# Editing a minibinder against a DUF2325 domain-containing protein

The target is a DUF2325 domain-containing protein from Bacillaceae, possibly a single domain of it.

Target sequence: MNNTKKTIAIIGGDNKRTIEKLAKREGVNVLHHDGHVKGGGNRTLYKKYVRKADVVIILQGACCHESMYAMKDLCNVYSKPIDYQEGRGITGAFSKAVTLLSA

Starting minibinder: SIEFNLQVLFDAEDGEIMSELRGRRPSREIMRRVRRVRRRFRRVDKRDIRALRRLARRARREFRDLKRRGVRFDADVTFNPDLRTVHIWIYRRN

Predicted starting complex, target first:
């Protein structure tokens, strides 16, 4: 087991307290953004998320298309694993993240 | 619906403060407290993790004080010691 906690970026949803609780239970760091952006997106902030994260999970039912496309592109640029959770299920998002971290 | 959503990310790894506002601008009282936290972050020793934890606690106290005074909003403050970040979310629903 490595000595540094892994970091999951979750994009979408607004249930920050539940996300933080699950992150503590899984022993990981989490960076959360609700996935809604004002005109054209906030690529600079998303770039920081991608660079700091080990894996990225998009909540497809709670994330606007511009954020999803930006994250997909950034993850390709920075070679970060990305996966998509249908709907807004936080437990499912963490399951996908753990799977990506184990690959 | 959302009246405003303001996030502010304080990153001690590179010293950057990043913010994003969606919706209306929060009241002057809220923004003054945010600016106070921003100024404190600029003076903090970026390698001092305990100072960052204290910054997060200070931010929580600032917003709790406003809520106790009757200002209507919600705030979430997250401190990530491994990432050396403090992340503030300030929002209000219509």
């Amino acid at each position: 087991m490595n000595n540094t906690k892994k970091t999951i970026a979750i994009i979408g949803g607004d249930n920050k307290r539940t996300i933080e609780k699950l992150a503590k239970r899984e022993g990981v760091n989490v960076l959360h953004h609700d996935g809604h952006v004002k005109g054209g997106g906030n690529r600079t902030l998303y770039k920081k998320y991608v660079r700091k994260a080990d894996v990225v999970i998009i909540l497809q039912g709670a994330c606007c298309h511009e954020s999803m496309y930006a994250m997909k592109d950034l993850c390709n640029v920075y070679s970060k694993p990305i996966d998509y959770q249908e709907g807004r299920g936080i437990t499912g998002a963490f399951s996908k993240a753990v799977t990506l971290l184990s690959a | 619906s959302i009246e405003f959503n303001l996030q502010v990310l304080f990153d001690a790894e590179d010293g950057e403060i990043m913010s994003e506002l969606r919706g209306r601008r929060p009241s002057r009282e809220i923004m003054r407290r945010v600016r106070r936290v921003r100024r404190r972050f600029r003076r903090v020793d970026k390698r001092d993790i305990r100072a960052l934890r204290r910054l997060a606690r200070r931010a929580r106290r600032e917003f709790r004080d406003l809520k106790r005074r009757g200002v209507r909003f919600d705030a979430d403050v997250t401190f990530n010691p491994d990432l050396r970040t403090v992340h503030i979310w300030i929002y209000r629903r219509n």

All structures and binding effects described here come from computation, not from measurement.

## The edges of the binder's sheet

Trial 1 makes D14I/M18A in the starting design, the initial running best. Binder D14, in a loop, forms a salt bridge with target K48, while M18 on strand 2 lies against target T44, L45 and K48. The variant ranks far worse and is dropped. It cannot be placed reliably on the target, so its contacts are unknown. Removing both a complementary charge and a long nonpolar side chain probably loosens the modelled hold on this target helix, though their shares cannot be separated.

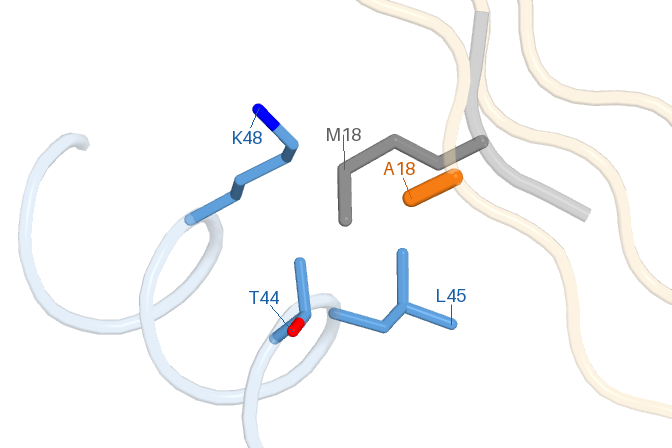
Binder edit M18A beside target T44, L45 and K48, with the old side chain in gray, the new one in orange and target residues in blue. Here and below, any dashes link polar atoms that lie close in one sampled model; the text goes by what most predictions agree on, which may be fewer bonds.

Trial 2 makes E16W/N80K. Binder E16 on strand 2 pairs with target K48, and N80 on strand 3 grazes target N29 and V30. The prediction puts this pair far behind, and neither edit is kept. No dependable arrangement emerges. Tryptophan's bulk may fit poorly, or lysine may be unwelcome on a target face already rich in lysines.

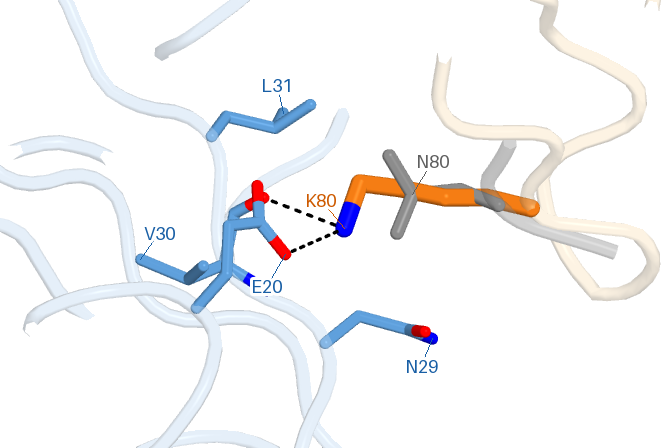
Binder edit N80K with target E20, N29, V30 and L31.

Trial 3 makes R22K/W89Q. Binder R22 on strand 2 forms a salt bridge with target D34 and leans on H36; binder W89 on strand 4 covers target K16, H33 and D34. The modelled interface deteriorates sharply, so the running best stands. The lysine still lies against target H36 and hydrogen-bonds to its backbone, but the salt bridge is gone, and the glutamine only skims target K16. Arginine and tryptophan both offer broad, flat groups, and losing either could explain the decline.

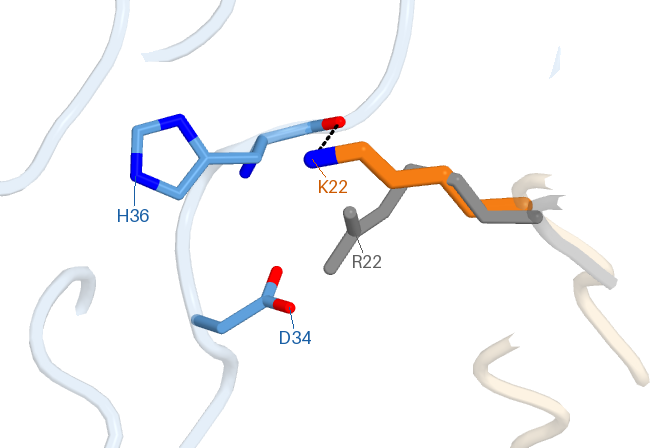
Binder edit R22K with target D34 and H36.

## Along the target's exposed strand

Trial 4 makes E13D/D82G, both in loops. Binder E13 forms a salt bridge with target K52, and D82 hydrogen-bonds to target N29. The design ranks worse and is set aside. The binder now sits differently, with D13 still paired to target K52 and G82 just brushing target L31. Glycine gives up the hydrogen bond and adds flexibility, a plausible cost, but the shorter acid may also contribute to the shift.

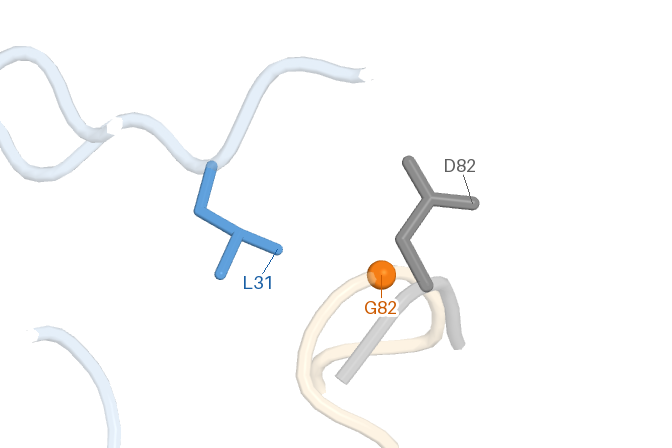
Binder edit D82G near target L31, with the old binder laid onto the new pose.

Trial 5 makes N80M alone, replacing the strand 3 asparagine that lightly touches target N29 and V30. It comes out far behind, leaving the starting design in place. Methionine settles against target N29 and L31, but binder D82 loses target N29 and binder Q7 loses its hydrogen bond to target H33. In this setting, the added packing apparently fails to repay the polar contacts lost.

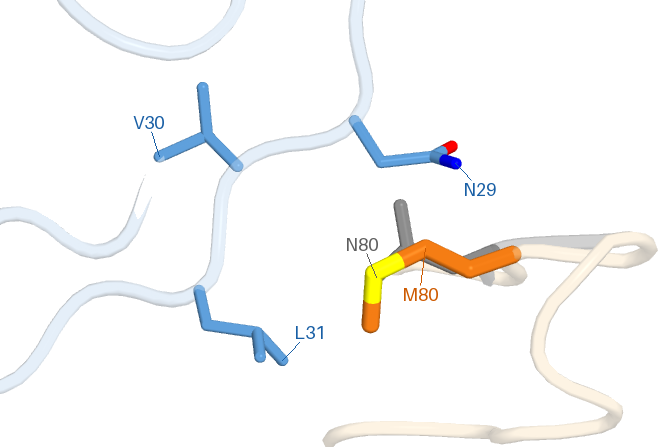
Binder edit N80M with target N29, V30 and L31.

Trial 6 makes N80M/H87Q. Binder N80 has only its glancing contact with target N29 and V30, and H87 on strand 4 scarcely reaches target H32 and Y49. The modelled interface improves, and this becomes the running best. M80 again meets target N29 and L31, while Q87 rests against target K16 and hydrogen-bonds to Y49 and the backbone of H32. Binder Q7 moves its hydrogen bonding from target H33 to D34.

Only H87Q separates this design from trial 5, so it makes the difference when M80 is present. Glutamine's flexible amide can donate and accept hydrogen bonds, and probably reaches partners that the histidine ring cannot. Whether H87Q would help alone is untested.

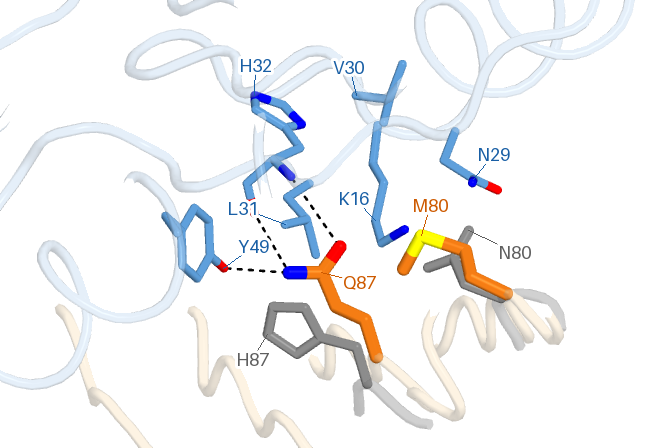
Binder edits N80M/H87Q with target K16, N29, V30, L31, H32 and Y49.

Trial 7 makes D82E. In the new running best, this loop aspartate only brushes target K5 and N29. The edit ranks worse and is not kept. Glutamate reaches target T4 and K5 and hydrogen-bonds to N29, but elsewhere binder L9 loses packing with target L45, and binder T78 loses a hydrogen bond to target K16. The longer side chain may gain its peripheral contacts by nudging the sheet out of position.

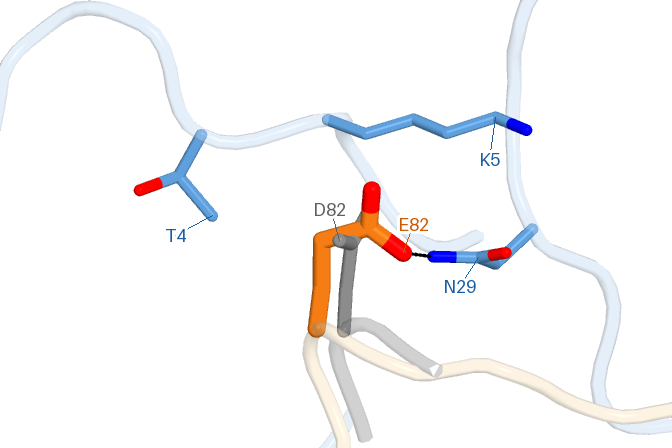
Binder edit D82E with target T4, K5 and N29.

## The sheet's face and the helix behind it

Trial 8 makes W89T. The strand 4 tryptophan spreads across target D14, K16, H32, H33 and D34 and hydrogen-bonds to the H32 backbone. The variant falls far behind in the prediction, so W89 stays. Threonine touches only target K16, and binder N5 and Q7 lose their hydrogen bonds to target D34. Threonine generally suits strands, but it seems too small to cover this surface, a reading that also fits the glutamine in trial 3.

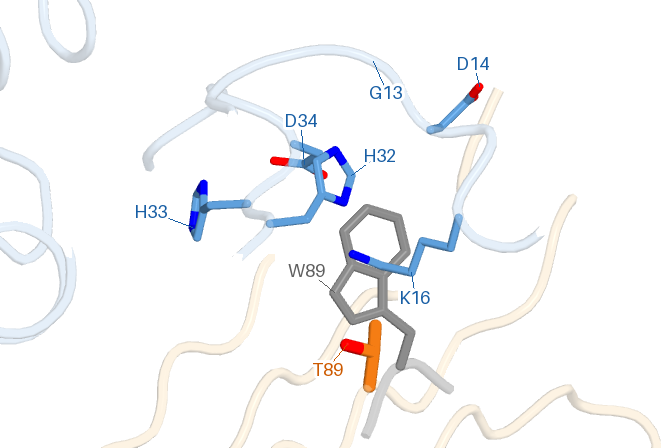
Binder edit W89T with target G13, D14, K16, H32, H33 and D34.

Trial 9 makes L52I in binder helix 2, where the leucine has no lasting contact with the target. The design comes out ahead and becomes the running best, now carrying L52I/N80M/H87Q. Isoleucine makes no lasting contact either, although binder L9 gains packing against target Y49. A subtle repacking within the binder is possible, but the contacts do not establish the cause.

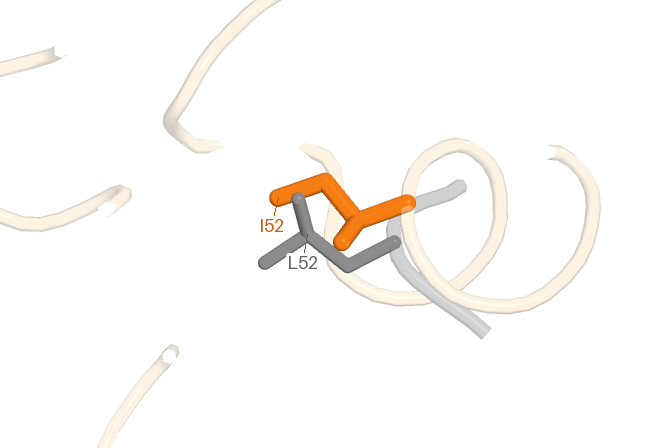
Binder edit L52I, with no target residue close enough to be drawn.

Trial 10 makes R22Q/L83Q. Binder R22 pairs with target D34 and hydrogen-bonds to H36. Binder L83, in a loop, nestles against target T7, N29 and L31, while its backbone hydrogen-bonds to target K52. The pair ranks far worse and is discarded. Q22 hardly reaches its neighbors on the target; Q83 keeps the backbone bond and adds a bond to target T7, but leaves N29 and L31. The lost salt bridge, the lost nonpolar packing or both may be responsible.

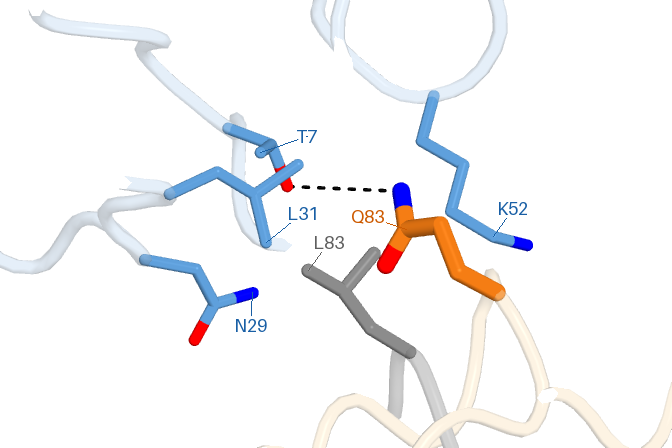
Binder edit L83Q with target T7, N29, L31 and K52.

Trial 11 makes Q87E, at the glutamine that touches target K16 and hydrogen-bonds to Y49 and the H32 backbone. The modelled interface deteriorates severely, and Q87 is retained. The variant has no trustworthy placement. Glutamate has nearly the same shape as glutamine, but it is charged and its side chain cannot donate a hydrogen bond. The site therefore seems to favor a neutral donor, even with a target lysine nearby.

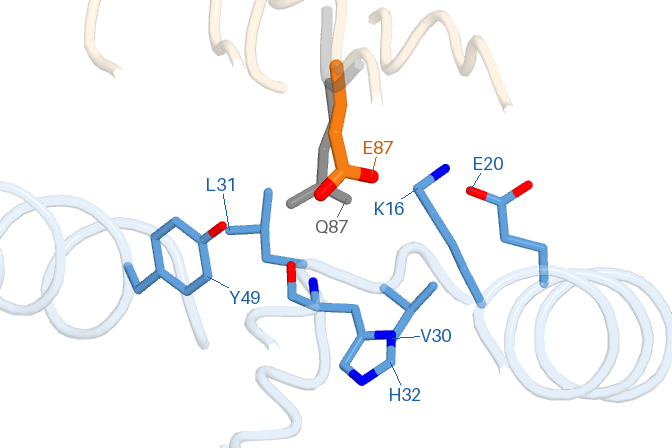
Binder edit Q87E laid onto the earlier design's pose, with target K16, E20, V30, L31, H32 and Y49.

## Around target K48 and K52

Trial 12 makes E16V, replacing a strand 2 glutamate that forms a salt bridge with target K48. The ranking is about unchanged, and the running best keeps E16. Valine only grazes the lysine, while binder E20 gains a hydrogen bond to target H33. This salt bridge appears dispensable, perhaps because binder D11 and D14 also pair with K48 and valine sits comfortably in a strand.

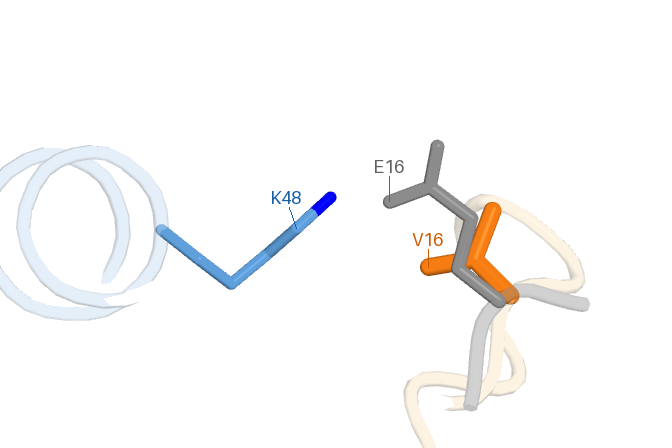
Binder edit E16V with target K48.

Trial 13 makes D11H on strand 1, where the aspartate lies against target K48 and K52 and forms salt bridges with both. The variant comes out behind and is not carried forward. Histidine preserves the packing but neither salt bridge, and the backbone of binder L83 loses its bond to target K52. A mostly neutral ring can occupy this space, so the missing negative charge is the likely cost.

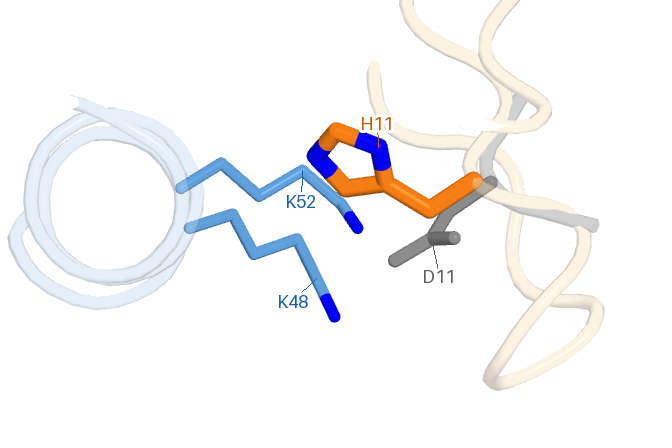
Binder edit D11H with target K48 and K52.

Trial 14 makes R22Q/L83W. Binder R22 engages target D34 and H36, and L83 sits against target T7, N29 and L31. The design ranks far worse, and both edits are dropped. The prediction settles on no reliable complex. Tryptophan is hydrophobic but may be too large for the leucine's place; since R22Q is shared with trial 10, it could also account for both declines.

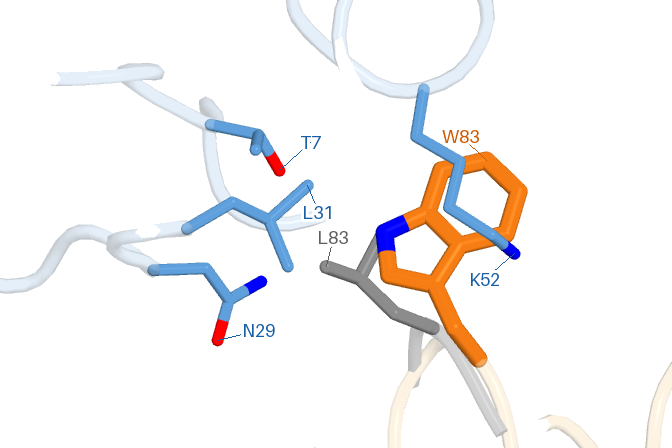
Binder edit L83W laid onto the earlier design's pose, with target T7, N29, L31 and K52.

Trial 15 makes D11I/T78I. Binder D11 bridges target K48 and K52, while T78 on strand 3 hydrogen-bonds to target K16 and E20. The modelled interface deteriorates greatly, leaving the running best unchanged. I11 retains only packing with target K52, and I78 scarcely meets target E20. Isoleucine offers neither a charge nor a hydroxyl, so each site probably loses useful polar chemistry, in unknown proportions.

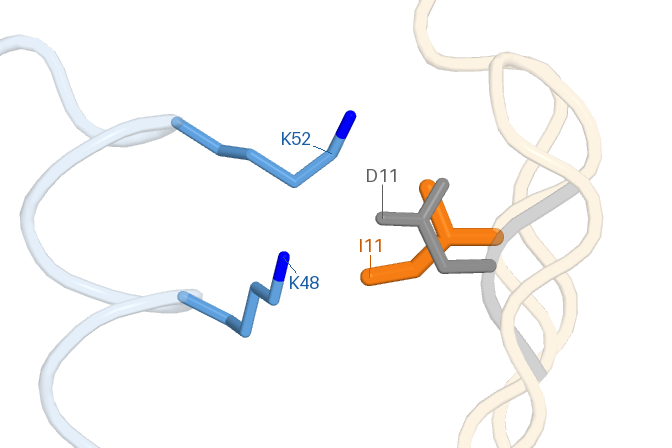
Binder edit D11I with target K48 and K52.

Trial 16 makes L83R alone, at the loop leucine that contacts target T7, N29 and L31. It lands far behind the running best, which keeps L83. Arginine hydrogen-bonds to target T7 and the K52 backbone, but abandons N29 and L31 and brings its positive charge close to that of K52. Lost nonpolar packing and charge repulsion probably outweigh the new bonds.

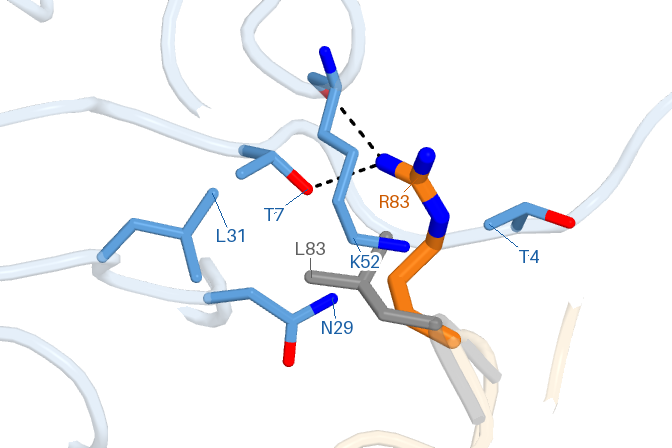
Binder edit L83R with target T4, T7, N29, L31 and K52.

## The rim of the interface

Trial 17 makes E16K/D82V. Binder E16 pairs with target K48; D82, in the current running best, lies against target K5 and hydrogen-bonds to N29. The variant ranks far worse and is set aside. Its position on the target is too uncertain to read contacts from. Trial 12 suggests that losing E16's charge is tolerable, but reversing it could repel K48, and valine's side chain cannot replace the bond to N29.

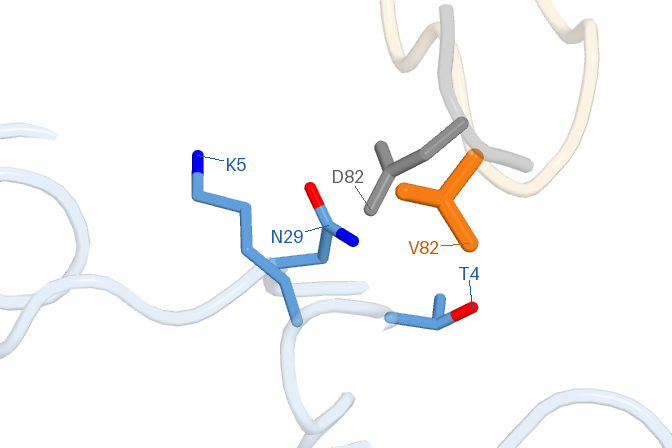
Binder edit D82V laid onto the earlier design's pose, with target T4, K5 and N29.

Trial 18 makes A75P/Y91R. Binder A75 on strand 3 and Y91 on strand 4 each make only faint contact with target R17. The pair comes out far behind in the prediction and is not kept. P75 has no persistent target contact, R91 just reaches target D14, and binder Q7 loses its hydrogen bonds to target D34. Proline lacks a backbone NH and may distort the sheet, while arginine may be poorly suited near target R17; neither effect is isolated.

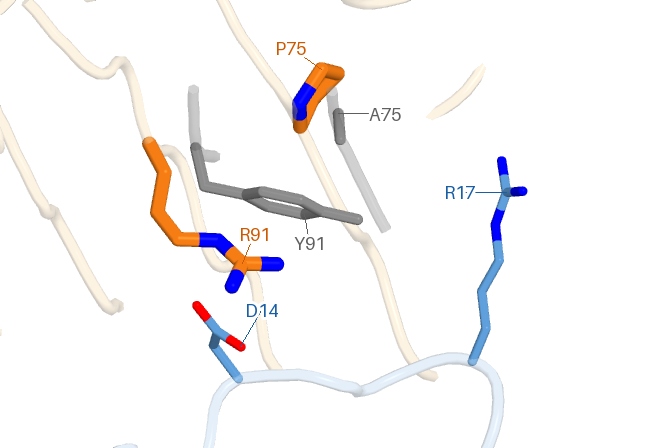
Binder edits A75P/Y91R with target D14 and R17.

## The whole interface

The best design overall is that of trial 9, carrying L52I/N80M/H87Q. It ranks far better than the starting design, and its interface is predicted with confidence.

Final sequence: SIEFNLQVLFDAEDGEIMSELRGRRPSREIMRRVRRVRRRFRRVDKRDIRAIRRLARRARREFRDLKRRGVRFDADVTFMPDLRTVQIWIYRRN

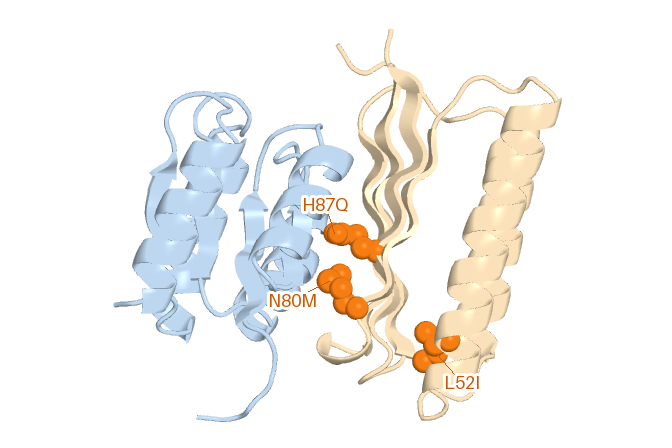
The whole final complex, with the target in pale blue, the binder in pale orange and the side chains that differ from the start as orange spheres.

The predictions favor a binder sheet with a large aromatic side chain at position 89, spread over target K16 and H32 to D34, and a neutral amide at 87 that bonds to target Y49 and the H32 backbone. Methionine at 80 is favored only alongside that glutamine, and leucine at 83 adds medium-sized nonpolar packing against target L31. Isoleucine at binder position 52 helps for reasons that remain unclear.

Around this center, the predictions favor acids facing target K48 and K52, notably binder D11, whereas E16 can give way to valine. Aspartate is preferred to glutamate at 82. Binder M18, R22 and T78 appear worth keeping for their packing, salt bridge and hydrogen bonds respectively, though that evidence comes only from paired edits. The predictions discourage shrinking binder W89, putting a negative charge at 87, bringing positive charge near the target's lysines, and gaining a local contact at the expense of others across the sheet.